Scientist: The target is the exclusion-determining protein from the Pseudomonas syringae group, or possibly one domain of it: MLNDTTDALRDPAYFSPGEGYEFFQQNAGKYLGIDTRNGTILYVHRIRKGQVDVVALTMDDWTNCEVEGTNIFRLYTKYSDVPRLEIKTPWAERWYDTIGAMKHKQYSTPRPFSMYVAEHIEKLERDNNIHIPKVS

The starting design is a 94-residue minibinder: SRLRASILAALRRMMRSGRNFLEDFRRFNREMQRIVRQGLEEVGEEDEALRAGLEEILRMLANEGGRAADDPAAAFRFFNKLFSVIMDVLDRLQ

Here is the predicted structure of the unmutated complex.
């Protein structure tokens, strides 16, 4: 289910994180991926059966990030209903350094990443009989 | 516990790996195996869940870990899988 959602959203022109730039925190039902070429970020959180949060970000959609300890990565978003993303990952410090550098770079996708994800969310909901709340 | 601290220290060194990821992974593989073997000697037989977790870590490091040591992409994927197992063991070592 978590893998099915993330696999459906992979595309070289939109979201295809390299090795070391994605992580599945399986025991919490969480995924975070960072596409360092396209400047896109995907967060997926399976809260329970049939309820999955999907948050799509580009560089303009977040304000800051932080690391707690060595393995807790947090990303603060501009979305009022999802103001903070958090995942436990071995790559937290690497991601902190990398995403900080990405903030001031220029990125583009063929269409807006949020639109790409929204279109695929409708298909995902039908195909998997799940609910994915709209993020504002 | 000393076992928990040793596992965490080795994990932290690997998580901060940079340019020499594969060499750091090979060192991590050897070091973690040593730590876990010592831990298995010290853990009581009554804690079956903890022993099973430590044995799983050791098996993964010796088998899949050994095969992954020649390819950075394989080492990254293996470490991601191993990390979750290690975190479960660390939770038991409270």
């Amino acid at each position: 289910m978590l893998n099915d959602t993330t696999d459906a959203l992979r595309d070289p022109a939109y979201f295809s994180p390299g090795e070391g730039y994605e992580f599945f925190q399986q025991n919490a039902g969480k995924y975070l991926g960072i596409d360092t070429r396209n400047g896109t970020i995907l967060y997926v959180h399976r809260i329970r059966k049939g309820q999955v949060d999907v948050v799509a970000l580009t560089m303009d959609d977040w304000t800051n990030c932080e690391v707690e300890g060595t393995n807790i990565f947090r990303l603060y978003t501009k979305y009022s209903d999802v103001p903070r993303l958090e995942i436990k990952t071995p790559w937290a410090e690497r991601w902190y350094d990398t995403i900080g550098a990405m903030k001031h770079k220029q990125y583009s996708t063929p269409r807006p990443f949020s639109m790409y994800v929204a279109e695929h969310i409708e298909k995902l909901e039908r195909d998997n009989n799940i609910h994915i709340p709209k993020v504002s | 516990s000393r076992l928990r601290a040793s596992i965490l220290a080795a994990l932290r060194r690997m998580m901060r790996s940079g340019r020499n990821f594969l060499e750091d992974f090979r060192r991590f593989n050897r070091e973690m195996q040593r730590i876990v073997r010592q831990g298995l000697e010290e853990v009581g037989e009554e804690d079956e869940a903890l022993r099973a977790g430590l044995e799983e870590i050791l098996r993964m490091l010796a088998n899949e870990g050994g095969r992954a040591a020649d390819d950075p992409a394989a080492a990254f994927r293996f470490f991601n899988k191993l990390f979750s197992v290690i975190m479960d063991v660390l939770d038991r070592l409270q």

How does it sit?

Colleague: Structures and binding effects here are all computed, and would need testing by experiment. Binder helix 1 lies against the target's Thr70, Asn71, Pro90 and Glu93. Helix 4 covers a largely nonpolar patch including the target's Phe23, Pro90 and Trp91, and reaches Glu19. Each design is compared with the parent, the best so far.

Scientist: Binder Arg16 forms a salt bridge with target Glu93, and binder Phe79 rests on target Pro90 and Trp91. How do R16L and F79M together change binding?

Colleague: They erode predicted binding severely, leaving no reliable pose. Losing either the charge pair or the ring could be responsible.

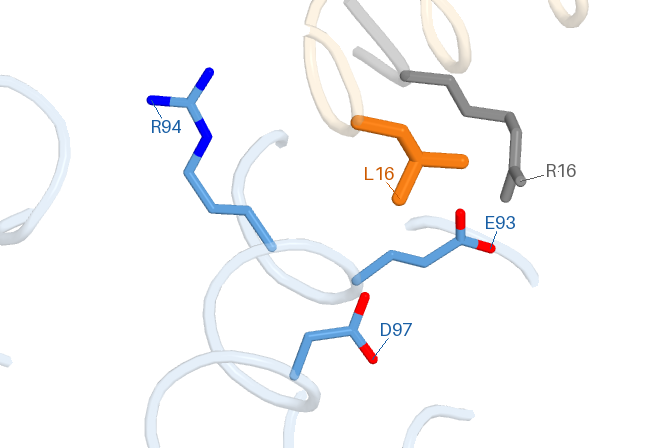
R16L near target Glu93, Arg94 and Asp97, with the old side chain gray, the new one orange and target residues blue. Throughout, dashed lines are the polar contacts of just the one model drawn; the discussion ignores those that don't recur across predictions.

Scientist: Binder Ser84, on helix 4, grazes target Phe23 and Phe24. Is S84D expected to increase affinity?

Colleague: No, a large decrease is expected, with no dependable placement. A charge may be hard to accommodate there in this parent, though the contacts don't show why.

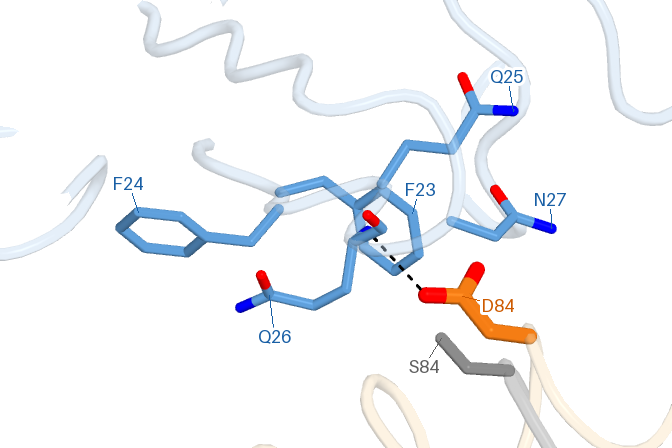
S84D beside target Phe23 through Asn27.

Scientist: Binder Phe76 touches target Glu19, Gly20, Trp91 and Arg94, while binder Phe83 touches target Phe23, Asn71 and Lys88 through Pro90. Does F76Y with F83Y outperform the parent?

Colleague: Yes, by a wide predicted margin, so it becomes the parent. Both rings keep most of their packing, while Tyr76 hydrogen-bonds to target Arg94 and Tyr83 to target Asn71. Tyrosine plausibly suits a nonpolar patch with a polar rim, though neither edit can be credited alone. Elsewhere, binder Ser17 gains a backbone hydrogen bond to target Arg94, and binder Arg77 loses its salt bridge to target Glu19.

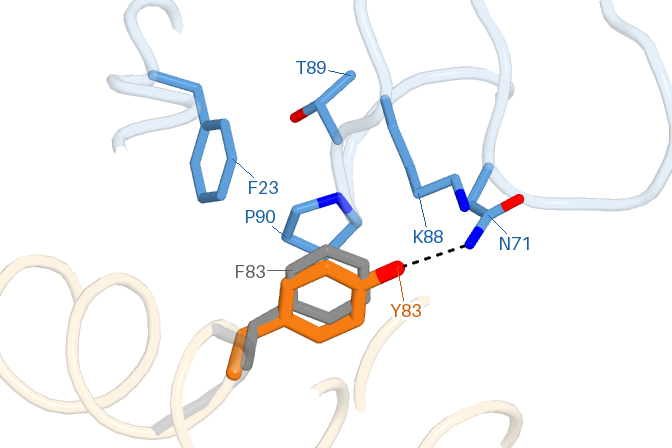
F83Y among target Phe23, Asn71, Lys88, Thr89 and Pro90.

Scientist: On helix 4, binder Ala73 touches target Glu19 and makes a backbone hydrogen bond to it, and binder Arg77 now has no lasting contact. Which way do A73S and R77K move binding?

Colleague: Neither way, in the prediction, so the parent stays. Ser73 hydrogen-bonds to target Glu19 and Lys77 only brushes it, probably an even trade.

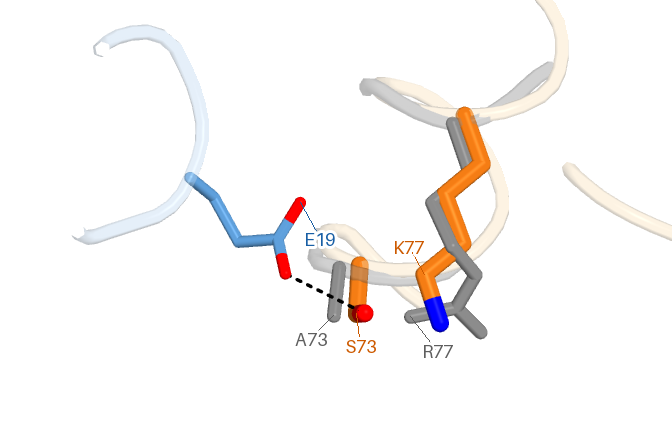
A73S and R77K beside target Glu19.

Scientist: Binder Met15, on helix 1, rests on target Pro90, and binder Ser84 still grazes target Phe23 and Phe24. Is M15A with S84D predicted to strengthen or weaken binding?

Colleague: To strengthen it, and both edits carry forward. Ala15 touches target Pro90 and Trp91, Asp84 meets target Gln26, and binder Arg12 regains target Thr70 and forms a salt bridge with Glu93. The smaller residue may let helix 1 settle closer. Since S84D fared badly alone, its effect seems to depend on the alanine, the tyrosines or both.

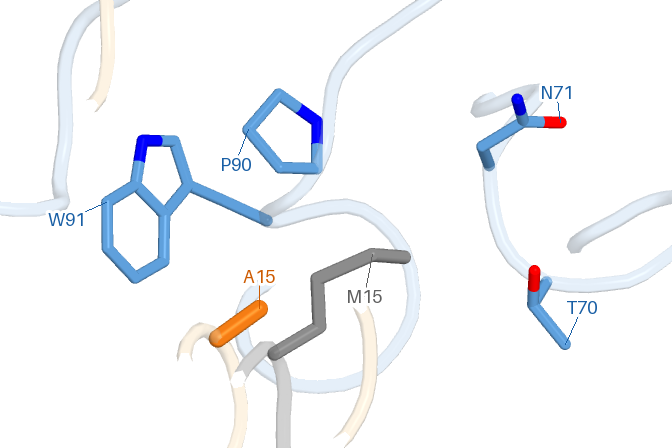
M15A near target Thr70, Asn71, Pro90 and Trp91.

Scientist: Binder Tyr76 lies against target Glu19, Gly20 and Trp91. Does Y76N make a stronger binder or a weaker one?

Colleague: A much weaker one by prediction, with no trustworthy pose. Asparagine can hydrogen-bond, but is probably too small and polar to replace the ring.

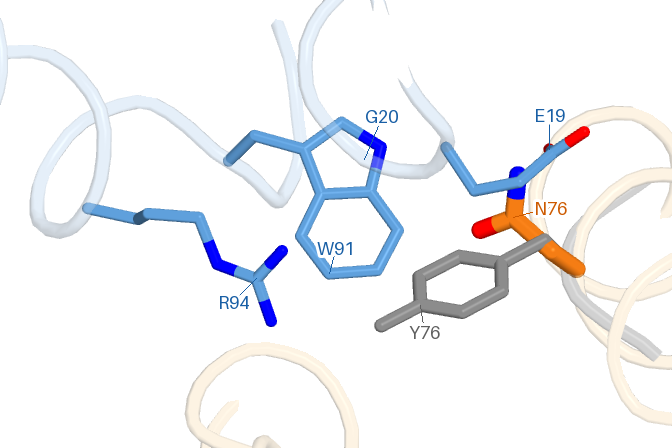
Y76N laid onto the parent's pose, with target Glu19, Gly20, Trp91 and Arg94.

Scientist: What do R12H and Y76M do to binding? They replace that same tyrosine and the binder arginine touching target Thr70 and Glu93.

Colleague: Predicted binding falls sharply. Yet Met76 touches the same target residues, and His12 keeps target Thr70, with a hydrogen bond to Glu93 replacing the salt bridge. The lost charge or the lost flat ring may matter more than the similar contacts suggest.

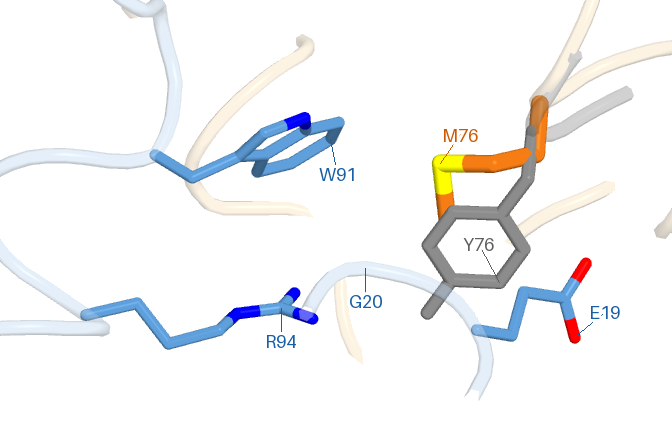
Y76M against target Glu19, Gly20, Trp91 and Arg94.

Scientist: Binder Ala15 and Phe79 both sit on target Pro90 and Trp91. Should A15T with F79W raise affinity?

Colleague: No, a steep drop is expected, and no pose is convincing. Both edits add bulk over the same spot, so crowding is plausible, from either one.

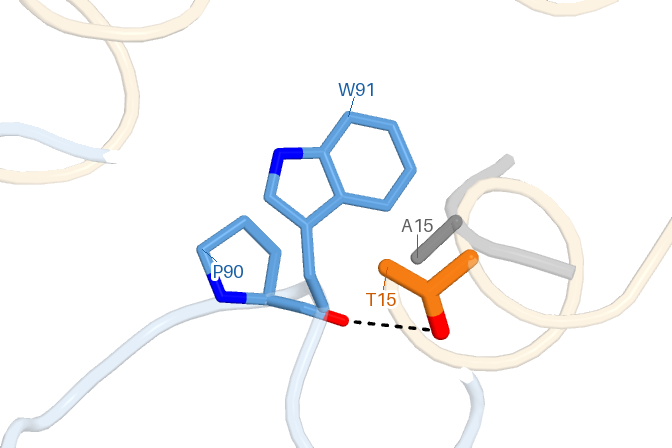
A15T beside target Pro90 and Trp91.

Scientist: Binder Asp84 touches target Gln26. Would D84E beat the parent?

Colleague: It does in the prediction, and becomes the new parent. Glu84 lies against target Gln25 and Gln26 and hydrogen-bonds to the backbone of Gln26 and Asn27. The extra methylene probably brings its carboxylate within reach of those amides. Binder Phe21, on helix 2, also regains contact with target Trp91.

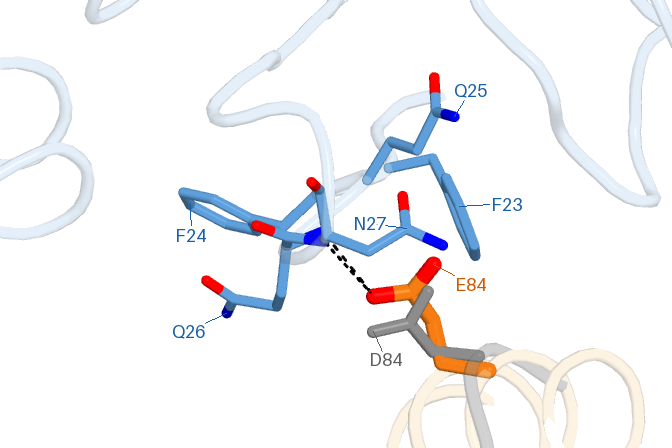
D84E alongside target Phe23 through Asn27.

Scientist: Binder Tyr76 covers target Glu19, Gly20 and Trp91 and hydrogen-bonds to Arg94, while binder Phe79 lies on target Pro90 and Trp91. In which direction do Y76E and F79W shift binding?

Colleague: Far downward, as modelled, with no reliable placement. Glutamate would give up the ring and bring negative charge near target Glu19, and tryptophan may again be too large. Their effects can't be separated.

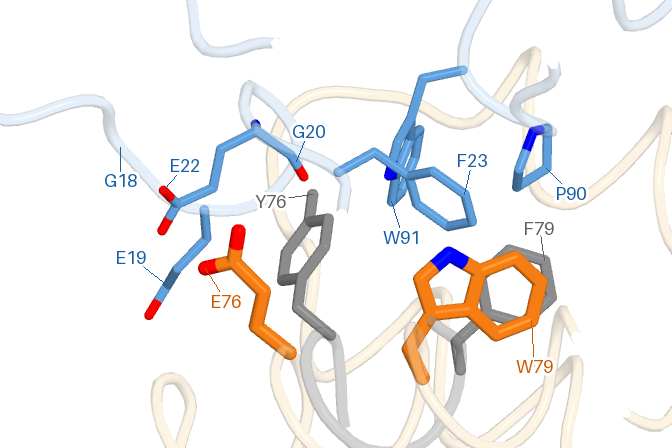
Y76E and F79W amid target Gly18, Glu19, Gly20, Glu22, Phe23, Pro90 and Trp91.

Scientist: Binder Glu41, on helix 2, has no stable target contact, and binder Glu84 holds target Gln25 through Asn27. Do E41R and E84D strengthen or weaken binding?

Colleague: They are predicted to weaken it. Arg41 stays off the target, Asp84 keeps only target Gln26, and binder Phe21 loses target Trp91. Shortening residue 84 is the likelier cause, as it undoes the earlier gain.

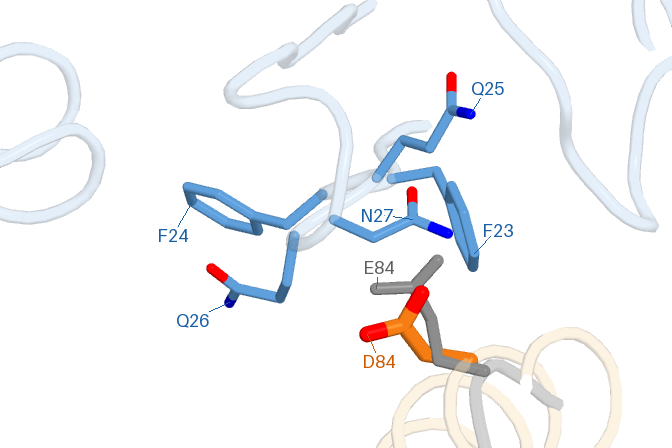
E84D next to target Phe23 through Asn27.

Scientist: Binder Ser17, in a loop, makes a backbone hydrogen bond to target Arg94, and binder Met87, on helix 4, skims target Asn71 and Lys88. Is S17Y with M87L a stronger binder or a weaker one?

Colleague: A weaker one, as computed. Tyr17 keeps the backbone bond and leans on target Trp91 and Arg94, and Leu87 meets target Lys88. But binder Ala15 loses target Pro90, and binder Tyr76 its bond to target Arg94. The new contacts may come at the expense of better ones.

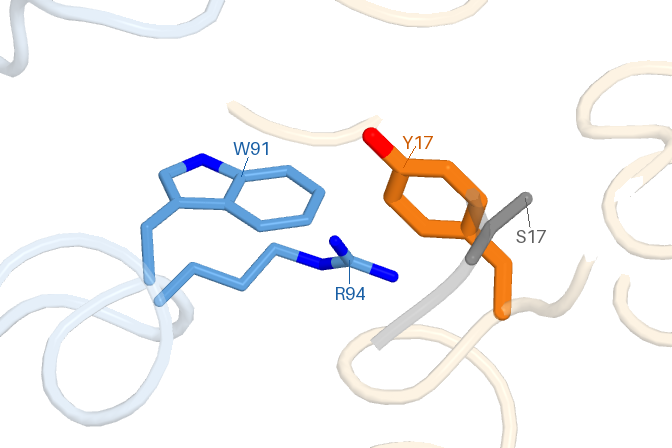
S17Y near target Trp91 and Arg94.

Scientist: Binder Asp88, on helix 4, only brushes target Asn27. How does D88N affect binding?

Colleague: Predicted binding stays about the same, and so does the parent. Asn88 makes the same light contact, suggesting the charge matters little, although binder Phe21 slips off target Trp91.

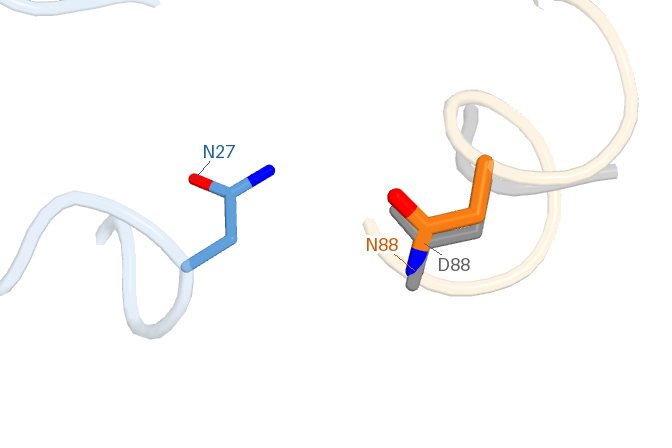
D88N near target Asn27.

Scientist: Is affinity expected to rise if D88N comes with E45A, at a binder loop residue with no persistent target contact?

Colleague: No change is expected, and neither edit is kept. Ala45 stays clear and Asn88 still grazes target Asn27, so both seem peripheral.

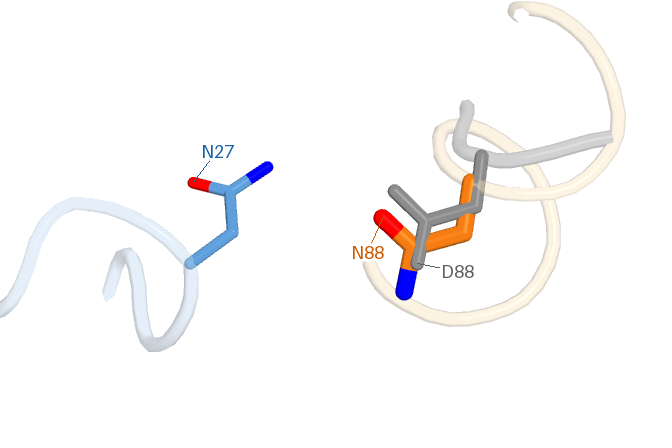
D88N near target Asn27, in the design that also carries E45A.

Scientist: Does E45A alone, at that same loop position, outperform the parent?

Colleague: No, it is predicted to be on par and is left behind. Ala45 makes no lasting contact. Binder Phe21 again loses target Trp91 without apparent cost, so that contact looks dispensable.

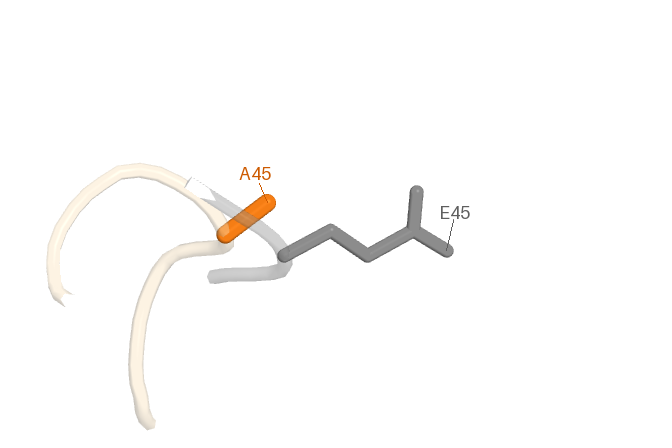
E45A, with no target residue close enough to draw.

Scientist: Binder Ala15 touches target Pro90 and Trp91, and binder Arg16 pairs with target Glu93. Which way does binding go with A15M and R16N?

Colleague: Downward, in the prediction. Met15 keeps only target Pro90, and Asn16 hardly reaches target Glu93. Added bulk, the lost salt bridge or both probably outweigh small gains elsewhere, such as binder Ala73 touching target Glu19.

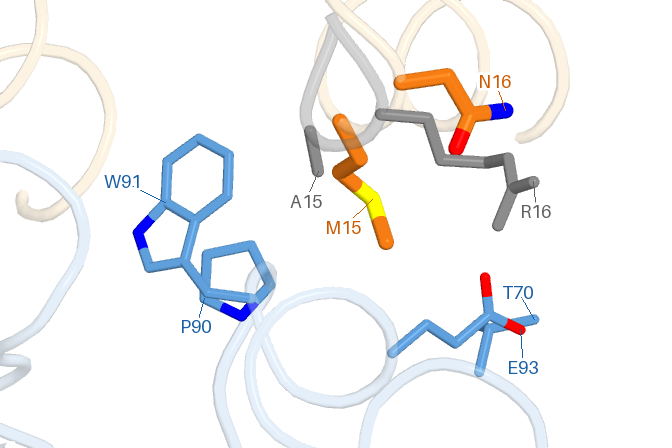
A15M and R16N near target Thr70, Pro90, Trp91 and Glu93.

Scientist: Which design is best overall?

Colleague: The one carrying M15A, F76Y, F83Y and S84E. It is predicted to bind far better than the start, with a confidently modelled interface. Its sequence is: SRLRASILAALRRMARSGRNFLEDFRRFNREMQRIVRQGLEEVGEEDEALRAGLEEILRMLANEGGRAADDPAAAYRFFNKLYEVIMDVLDRLQ

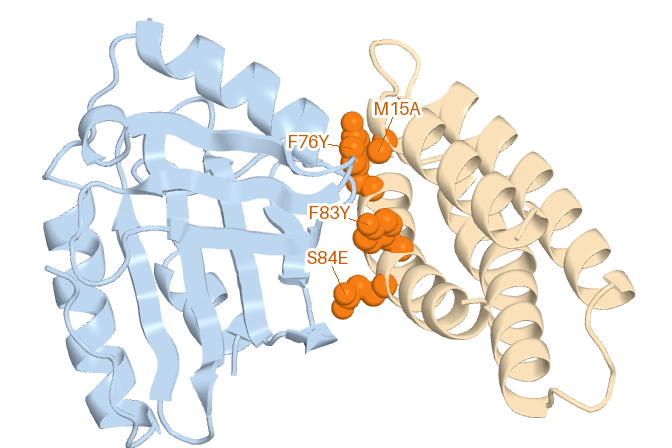
The final complex, with the target pale blue, the binder pale orange and side chains that differ from the start as orange spheres.

Scientist: So what does this target want from a binder?

Colleague: The predictions favor aromatic rings on helix 4 over the target's Phe23, Pro90 and Trp91: phenylalanine at binder position 79, and tyrosines at 76 and 83 that also hydrogen-bond to target Arg94 and Asn71. Binder Asn80 adds a hydrogen bond to target Trp91, and glutamate at 84 reaches the target backbone at Gln26 and Asn27 where aspartate falls short. On helix 1, they favor a small residue at 15 and arginines at 12 and 16 facing target Glu93.

They disfavor losing the ring at binder position 76, replacing Phe79, removing either arginine, or adding bulk at 15 or 17, though most of that evidence comes from paired edits. The changes tried at binder positions 45, 73, 77 and 88 make little predicted difference.